A single tyrosine, the only one in the chain, sits amid the leucine-rich helical surface that forms this binding site, with arginines at either end. The target is a DUF1232 domain-containing protein from Actinomycetota, and the binder is a 93-residue minibinder. All structures and binding outcomes described here were computed, not measured.

Target sequence: MGRKRISPTEFVSLIPNVVLLFKDLLKDPRVPRSSKALLVGTIAYIVSPIDLIPDFVPFVGAVDDALLAALVLRHFVRRAGPEVIRGHWRGDPASLDRLSRAAGVSLS

Starting binder, the first working design: NALLKIKNATIKALKKVIKKVKDPKVKKAIKSLGKTLKAIIDFEKIVKEEEDEDDEEDKKEIDMIFYFMYAGLFNRIKALAALDKKIQAAKNQ

Modelled complex:
């Protein structure tokens, strides 16, 4: 069986779980202060459009949010290791595997 | 330096657009993006102060992450400015 690529709509649908992962990493004492600052900045960026005009095109930045989330995830898999990431993931493990492969990292 | 260029372009776009936008809801949204931009600038400083100088790949990753944040804010500022222009044009039709 060939592996399945994550679709853009599936990737966007996982953003809430990625934000929760980033919030849990903030609480992890193994994460350095500079990495926590990056997490706070990423969360602030991703959630900032939610408080904007309700009728504004709500998905204008959704692809950009997905790309940013993937880059930050890749950074933390490299720095903290895949086991730390898997330990904090609240979603379906198969979805995490597809997300990480799309971000260019292996969680094996 | 592409990161410095997009950061400065985003700051410049914010200053220009906030003066020109007339719709009060759009102006409030632009001001909210300005608060986000200021926060991201502050967080970039914190990350860069504590960055491991010996890991060049890590430095490139961090630069790319902040590049996308500034570029994303730039695009959102321009989209809101375009929305304001459509609102003002509709009032003139």
């Amino acid at each position: 069986m060939g592996r399945k690529r994550i679709s853009p709509t599936e990737f966007v649908s996982l953003i809430p779980n990625v934000v929760l992962l980033f919030k849990d990493l903030l609480k992890d004492p193994r994460v350095p202060r500079s990495s926590k600052a990056l997490l706070v900045g990423t969360i602030a960026y991703i959630v900032s459009p939610i408080d904007l005009i309700p009728d504004f095109v709500p998905f204008v930045g959704a692809v950009d949010d997905a790309l940013l989330a993937a880059l930050v995830l890749r950074h933390f898999v490299r720095r903290a290791g895949p086991e730390v990431i898997r330990g904090h993931w609240r979603g379906d493990p198969a979805s995490l595997d597809r997300l990480s492969r799309a971000a260019g990292v292996s969680l094996s | 330096n592409a990161l410095l260029k997009i950061k400065n372009a985003t700051i410049k776009a914010l200053k220009k657009v906030i003066k020109k936008v007339k719709d009060p809801k759009v102006k409030k949204a632009i001001k909210s993006l300005g608060k986000t931009l200021k926060a991201i600038i502050d967080f970039e400083k914190i990350v860069k102060e504590e960055e491991d100088e010996d890991d060049e790949e890590d430095k490139k990753e961090i630069d790319m992450i902040f590049y996308f944040m500034y570029a994303g804010l730039f695009n959102r500022i321009k989209a809101l400015a375009a929305l304001d222009k459509k609102i003002q044009a509709a009032k003139n039709q």

The first trial modified the binder through E61D and I62T, and its predicted affinity rose. On binder helix 3, the shorter Asp61 kept the hydrogen bond to target His75 and the salt bridge to Arg78, while its packing shifted from that arginine to the histidine. Binder position 62 only grazed the target before and after. Neither substitution could be credited alone, and both were carried forward.

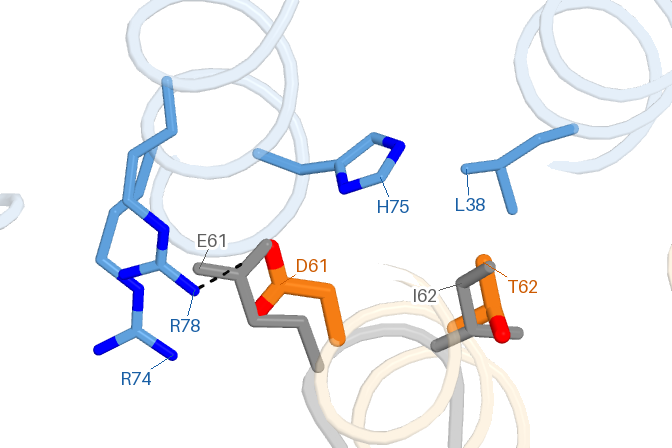
E61D and I62T beside target Leu38, Arg74, His75 and Arg78, with old side chains gray, new ones orange and target residues blue. Here and below, any dashes link polar atoms that lie close in one sampled model; the text goes by what most predictions agree on, which may be fewer bonds.

As I read the prediction, F68T was a gain for binding. On helix 3, the binder's phenylalanine had rested against target Leu71, whereas threonine also reached Leu67 and Leu68. Farther away, binder Ala29 met target Leu52, and binder Arg76 hydrogen-bonded to the backbone of target Gly61. Removing the ring may have let the helices settle closer. Thr68 joined the working design.

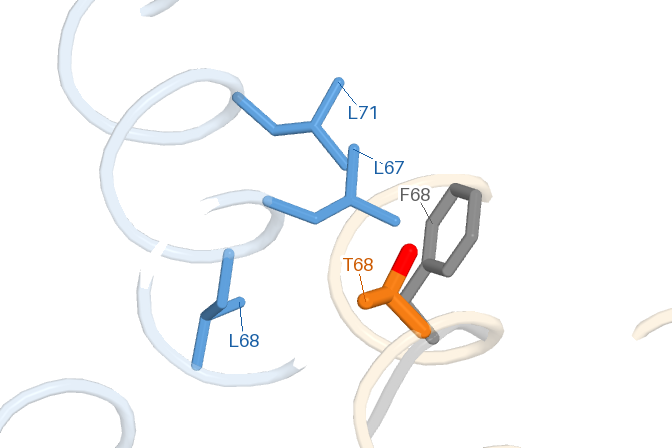
F68T with target Leu67, Leu68 and Leu71.

Predicted binding after A39I was about the same. Ala39, on binder helix 2, had no consistent partner, and isoleucine merely brushed target Ala44, probably burying too little surface to matter. Alanine stayed.

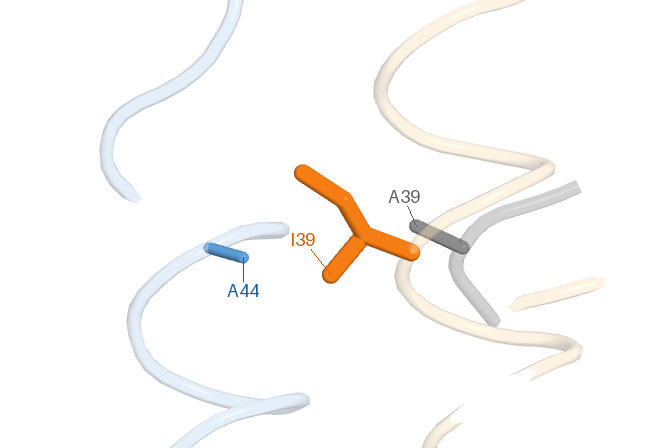
A39I near target Ala44.

For D61T, the computed call was much weaker binding than the working design. Threonine lay against target Arg74 and His75 but gave up the hydrogen bond to His75 and the salt bridge to Arg78. Binder Asp55 picked up that arginine without rescuing the design, which suggested that the placement of the charge mattered. Asp61 was retained.

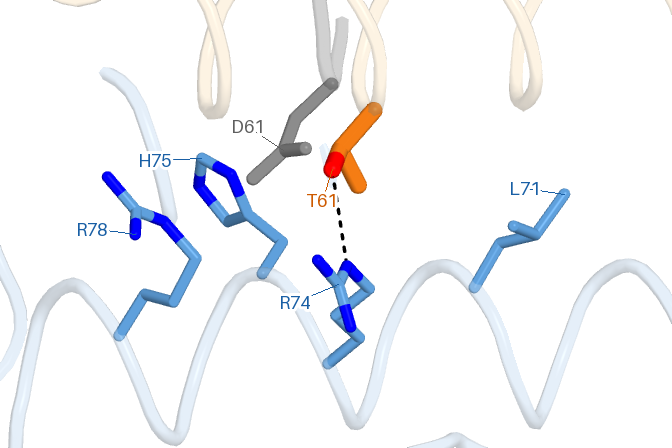
D61T with target Leu71, Arg74, His75 and Arg78.

With I46M and M69L, the binder's modelled affinity fell sharply. On helix 2, Ile46 had packed against target Ala37, which methionine only skimmed. On helix 3, Leu69 kept target Tyr45 and Leu68 but lost Thr42, perhaps because a branched side chain could not reach as methionine did. Binder Val47 also came away from target Ala37 and Leu38. Either substitution could have been responsible, and neither was kept.

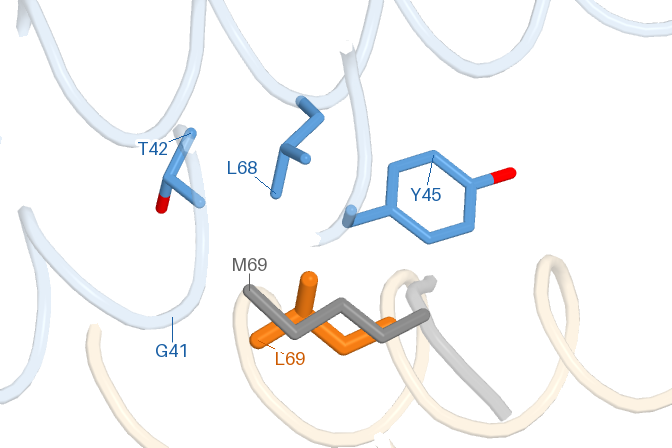
M69L with target Gly41, Thr42, Tyr45 and Leu68.

By my reading, D61V was a large loss for predicted binding. Valine still touched target His75, but its hydrocarbon side chain could neither hydrogen-bond to the ring nor pair with Arg78. Binder Glu57 lost its bridge to that arginine too. As with threonine, packing seemed a poor replacement for a carboxylate, and the working design stood.

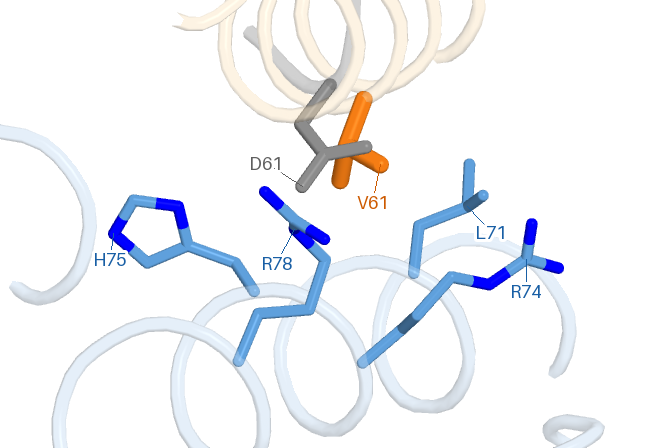
D61V with target Leu71, Arg74, His75 and Arg78.

Binding after M69N and R76K was predicted to be far weaker. Binder Met69 had nestled among target Thr42, Tyr45 and Leu68. Along the same helix, Arg76 had leaned on target Tyr45, bonded to the Gly61 backbone and paired with Asp64 and Asp65. The variant could not be placed reliably on the target, so its contacts were unknown. Burying a polar amide in a largely hydrophobic patch was a plausible cost, but this trial did not separate the substitutions. Both were dropped.

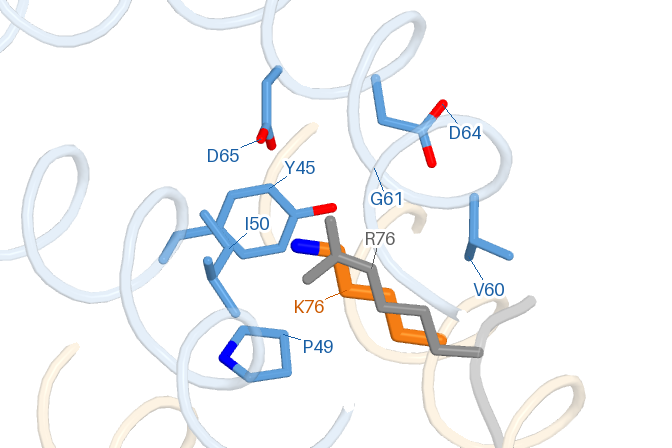
R76K with target residues including Tyr45, Gly61, Asp64 and Asp65.

The computed call on F43A was improved binding relative to the working design. The binder's ring on helix 2 had pressed against target Val40 and Gly41, while alanine made only glancing contact with Ala37 and Gly41. Binder Met69 now reached Gly41 as well, although Arg76 lost its links to target Gly61 and Asp64. Glycine leaves a helix face flat, so a small partner may have allowed a closer fit. Ala43 was carried forward.

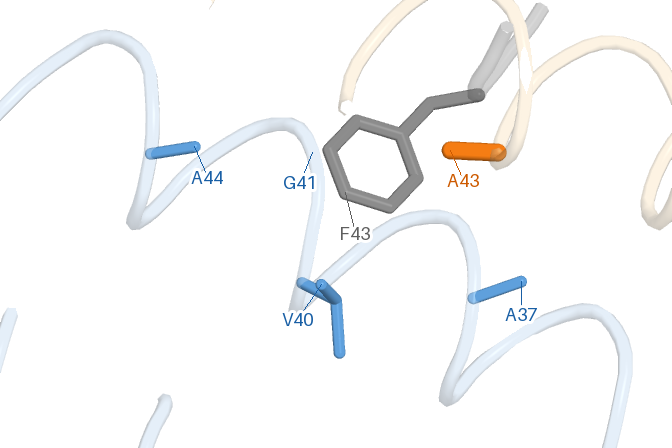
F43A opposite target Ala37, Val40, Gly41 and Ala44.

When the binder was modified through V47N, its predicted affinity held steady. This helix 2 position traded packing against target Leu38 for a hydrogen bond to the Ser34 backbone, while binder Glu50 lost its own bond to that backbone. The exchange apparently brought no net benefit, and valine remained.

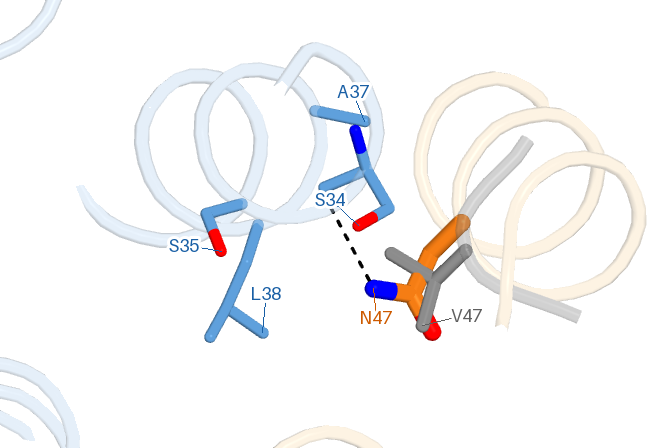
V47N with target Ser34, Ser35, Ala37 and Leu38.

I read I65L as a large loss in modelled binding. On binder helix 3, Ile65 had fitted among target Leu38, Leu71, Val72 and His75. Leucine kept the aliphatic partners but lost the histidine, and binder Asp55 and Asp58 each gave up contact they had made with target Arg79, a salt bridge and packing respectively. Since the two side chains are isomers, shape was the likely cause. Isoleucine stayed.

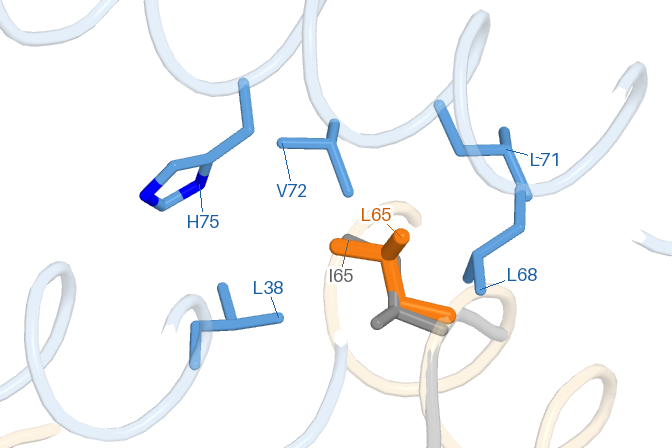
I65L among target Leu38, Leu68, Leu71, Val72 and His75.

Expected binding after T36I and I65V was weaker. On binder helix 2, Ile36 rested on target Ala44 just as threonine had. Binder Val65 preserved isoleucine's branching but was a carbon smaller and, like leucine, missed target His75. That made position 65 the likelier culprit, though valine was not tested alone. Neither substitution was kept.

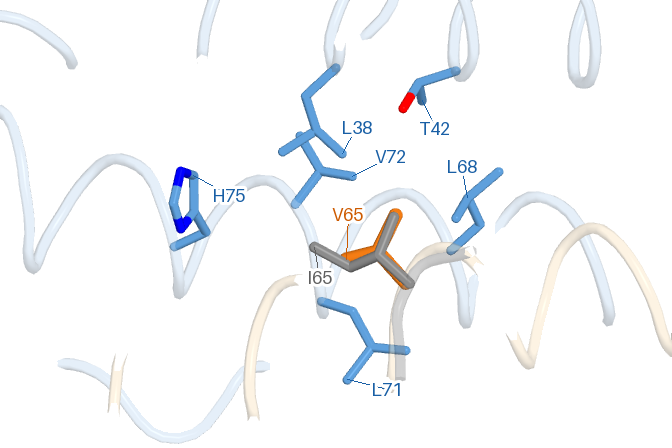
I65V with target residues including Leu38, Leu71, Val72 and His75.

For I40Y with D61T, the prediction was greatly weakened binding relative to the working design. Tyrosine on binder helix 2 retained isoleucine's partners, target Gly41 and Tyr45. Binder Thr61 again lacked the polar bonds to target His75 and Arg78. Its earlier showing alone could account for the drop, leaving the tyrosine's effect unresolved. The pair was set aside.

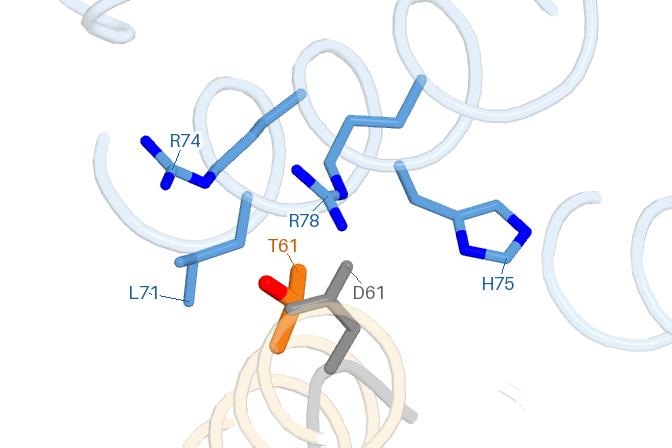
D61T beside target Leu71, Arg74, His75 and Arg78.

Modifying the binder through S32A left its computed affinity about level. Both serine and alanine at this helix 2 position sat against target Pro49, so the hydroxyl appeared dispensable. The working design kept serine.

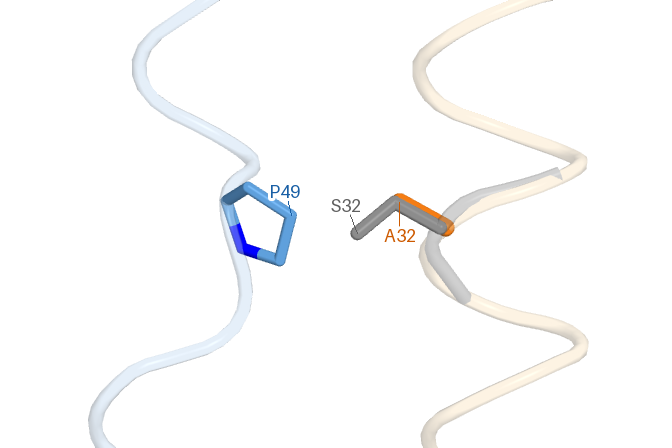
S32A next to target Pro49.

As I saw it, I40L with I46Q was a loss for predicted binding. Binder Leu40 still covered target Gly41 and Tyr45, while binder Gln46 kept target Ala37 but lost the packing that isoleucine had by then made against Arg33. A polar amide may have covered that surface less well, though altered branching at position 40 could also have contributed. Neither was adopted.

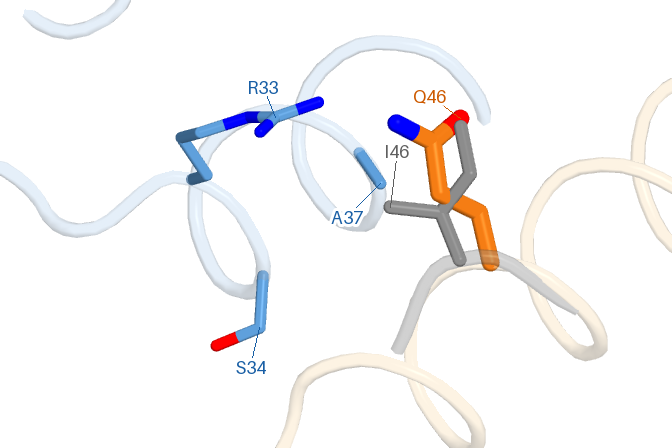
I46Q with target Arg33, Ser34 and Ala37.

Modelled binding after D58E was essentially the same. Near the start of binder helix 3, either acid lay along target Arg79 and formed a salt bridge with it. The flexible arginine presumably accommodated the extra methylene. Aspartate remained.

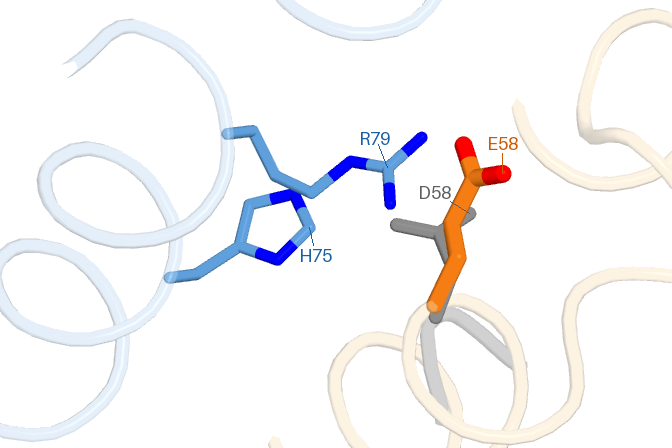
D58E with target His75 and Arg79.

On A29G, the predicted call was no real change from the working design. Removing the methyl group from binder helix 2 ended its contact with target Leu52, which suggested that this peripheral touch contributed little. Alanine was retained.

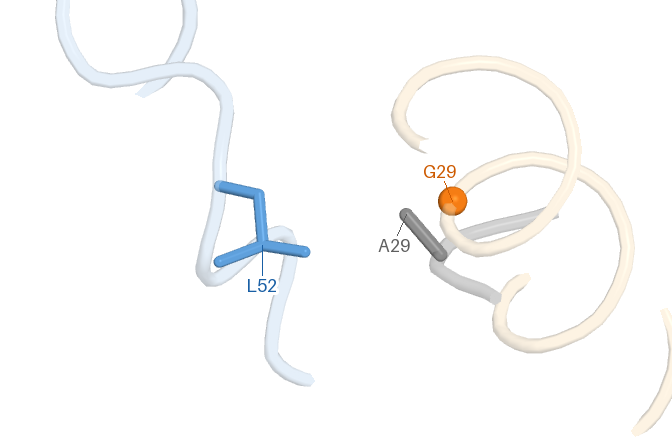
A29G near target Leu52.

With R76K alone, the binder's expected affinity held steady. In the working design, Arg76 packed against target Tyr45, hydrogen-bonded to its backbone and to Ser48, and paired with Asp65. Lysine only grazed Tyr45 and Pro49. Binder Thr36 took over the bond to target Ser48, but the contacts did not fully explain the tolerance. The result pointed to M69N as the trouble in the earlier pair, although that trial preceded F43A. Arginine stayed.

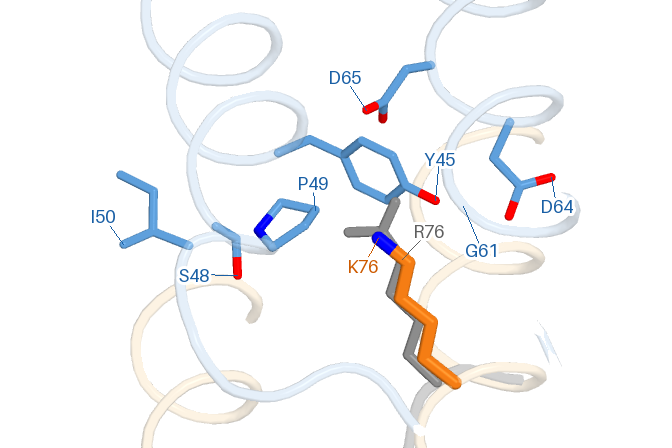
R76K with target residues including Tyr45, Ser48, Pro49 and Asp65.

To my eye, S32A with E50D was a non-event for predicted binding. Binder Ala32 lay against target Leu52 in place of Pro49. At the far end of helix 2, the shorter Asp50 kept the salt bridge to target Arg33 and the packing against Ser34, but lost the packing against Arg33 and the bond to the Ser34 backbone. Keeping the charge may have sufficed. Neither substitution was carried forward.

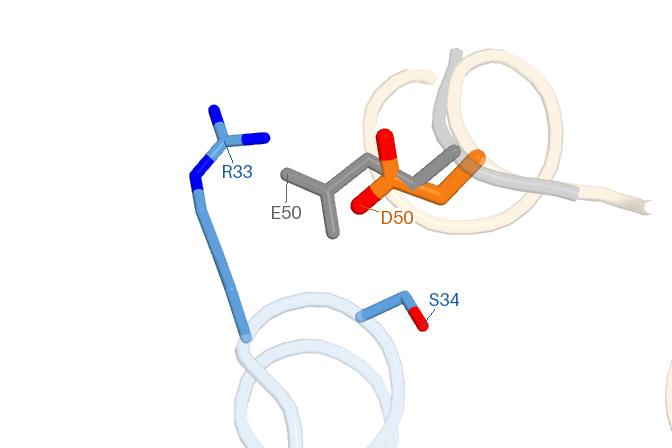
E50D with target Arg33 and Ser34.

The best design overall combined F43A, E61D, I62T and F68T. It was predicted to bind far better than the start, with a confidently modelled interface.

Final sequence: NALLKIKNATIKALKKVIKKVKDPKVKKAIKSLGKTLKAIIDAEKIVKEEEDEDDEEDKKDTDMIFYTMYAGLFNRIKALAALDKKIQAAKNQ

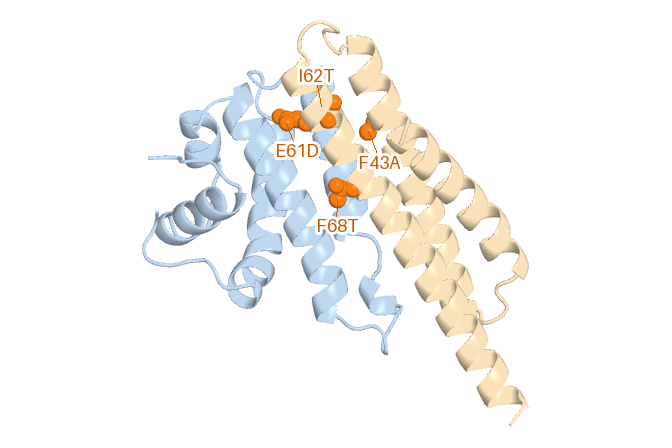
The final complex, with the target pale blue, the binder pale orange and side chains that differ from the start as orange spheres.

The predictions favored a binder whose helix 3 fitted closely around target His75. That meant an acid at binder position 61, aspartate in the best design, to engage target His75 and Arg78, and isoleucine at position 65 to span the histidine and its aliphatic neighbors. Binder Met69, against target Gly41, Thr42, Tyr45 and Leu68, looked worth preserving, as did binder Ile40 and Ile46, though each was only changed alongside another substitution. Small side chains were preferred at binder positions 43 and 68, where alanine and threonine outperformed phenylalanine. Binder positions 29, 32, 39, 47 and 76 tolerated the alternatives tried, and either acid served at 50 and 58, facing target Arg33 and Arg79. On these predictions, the things to avoid in the binder were an uncharged residue at 61, a reshaped or shortened side chain at 65, bulky rings at 43 and 68, and probably a short polar residue at 69.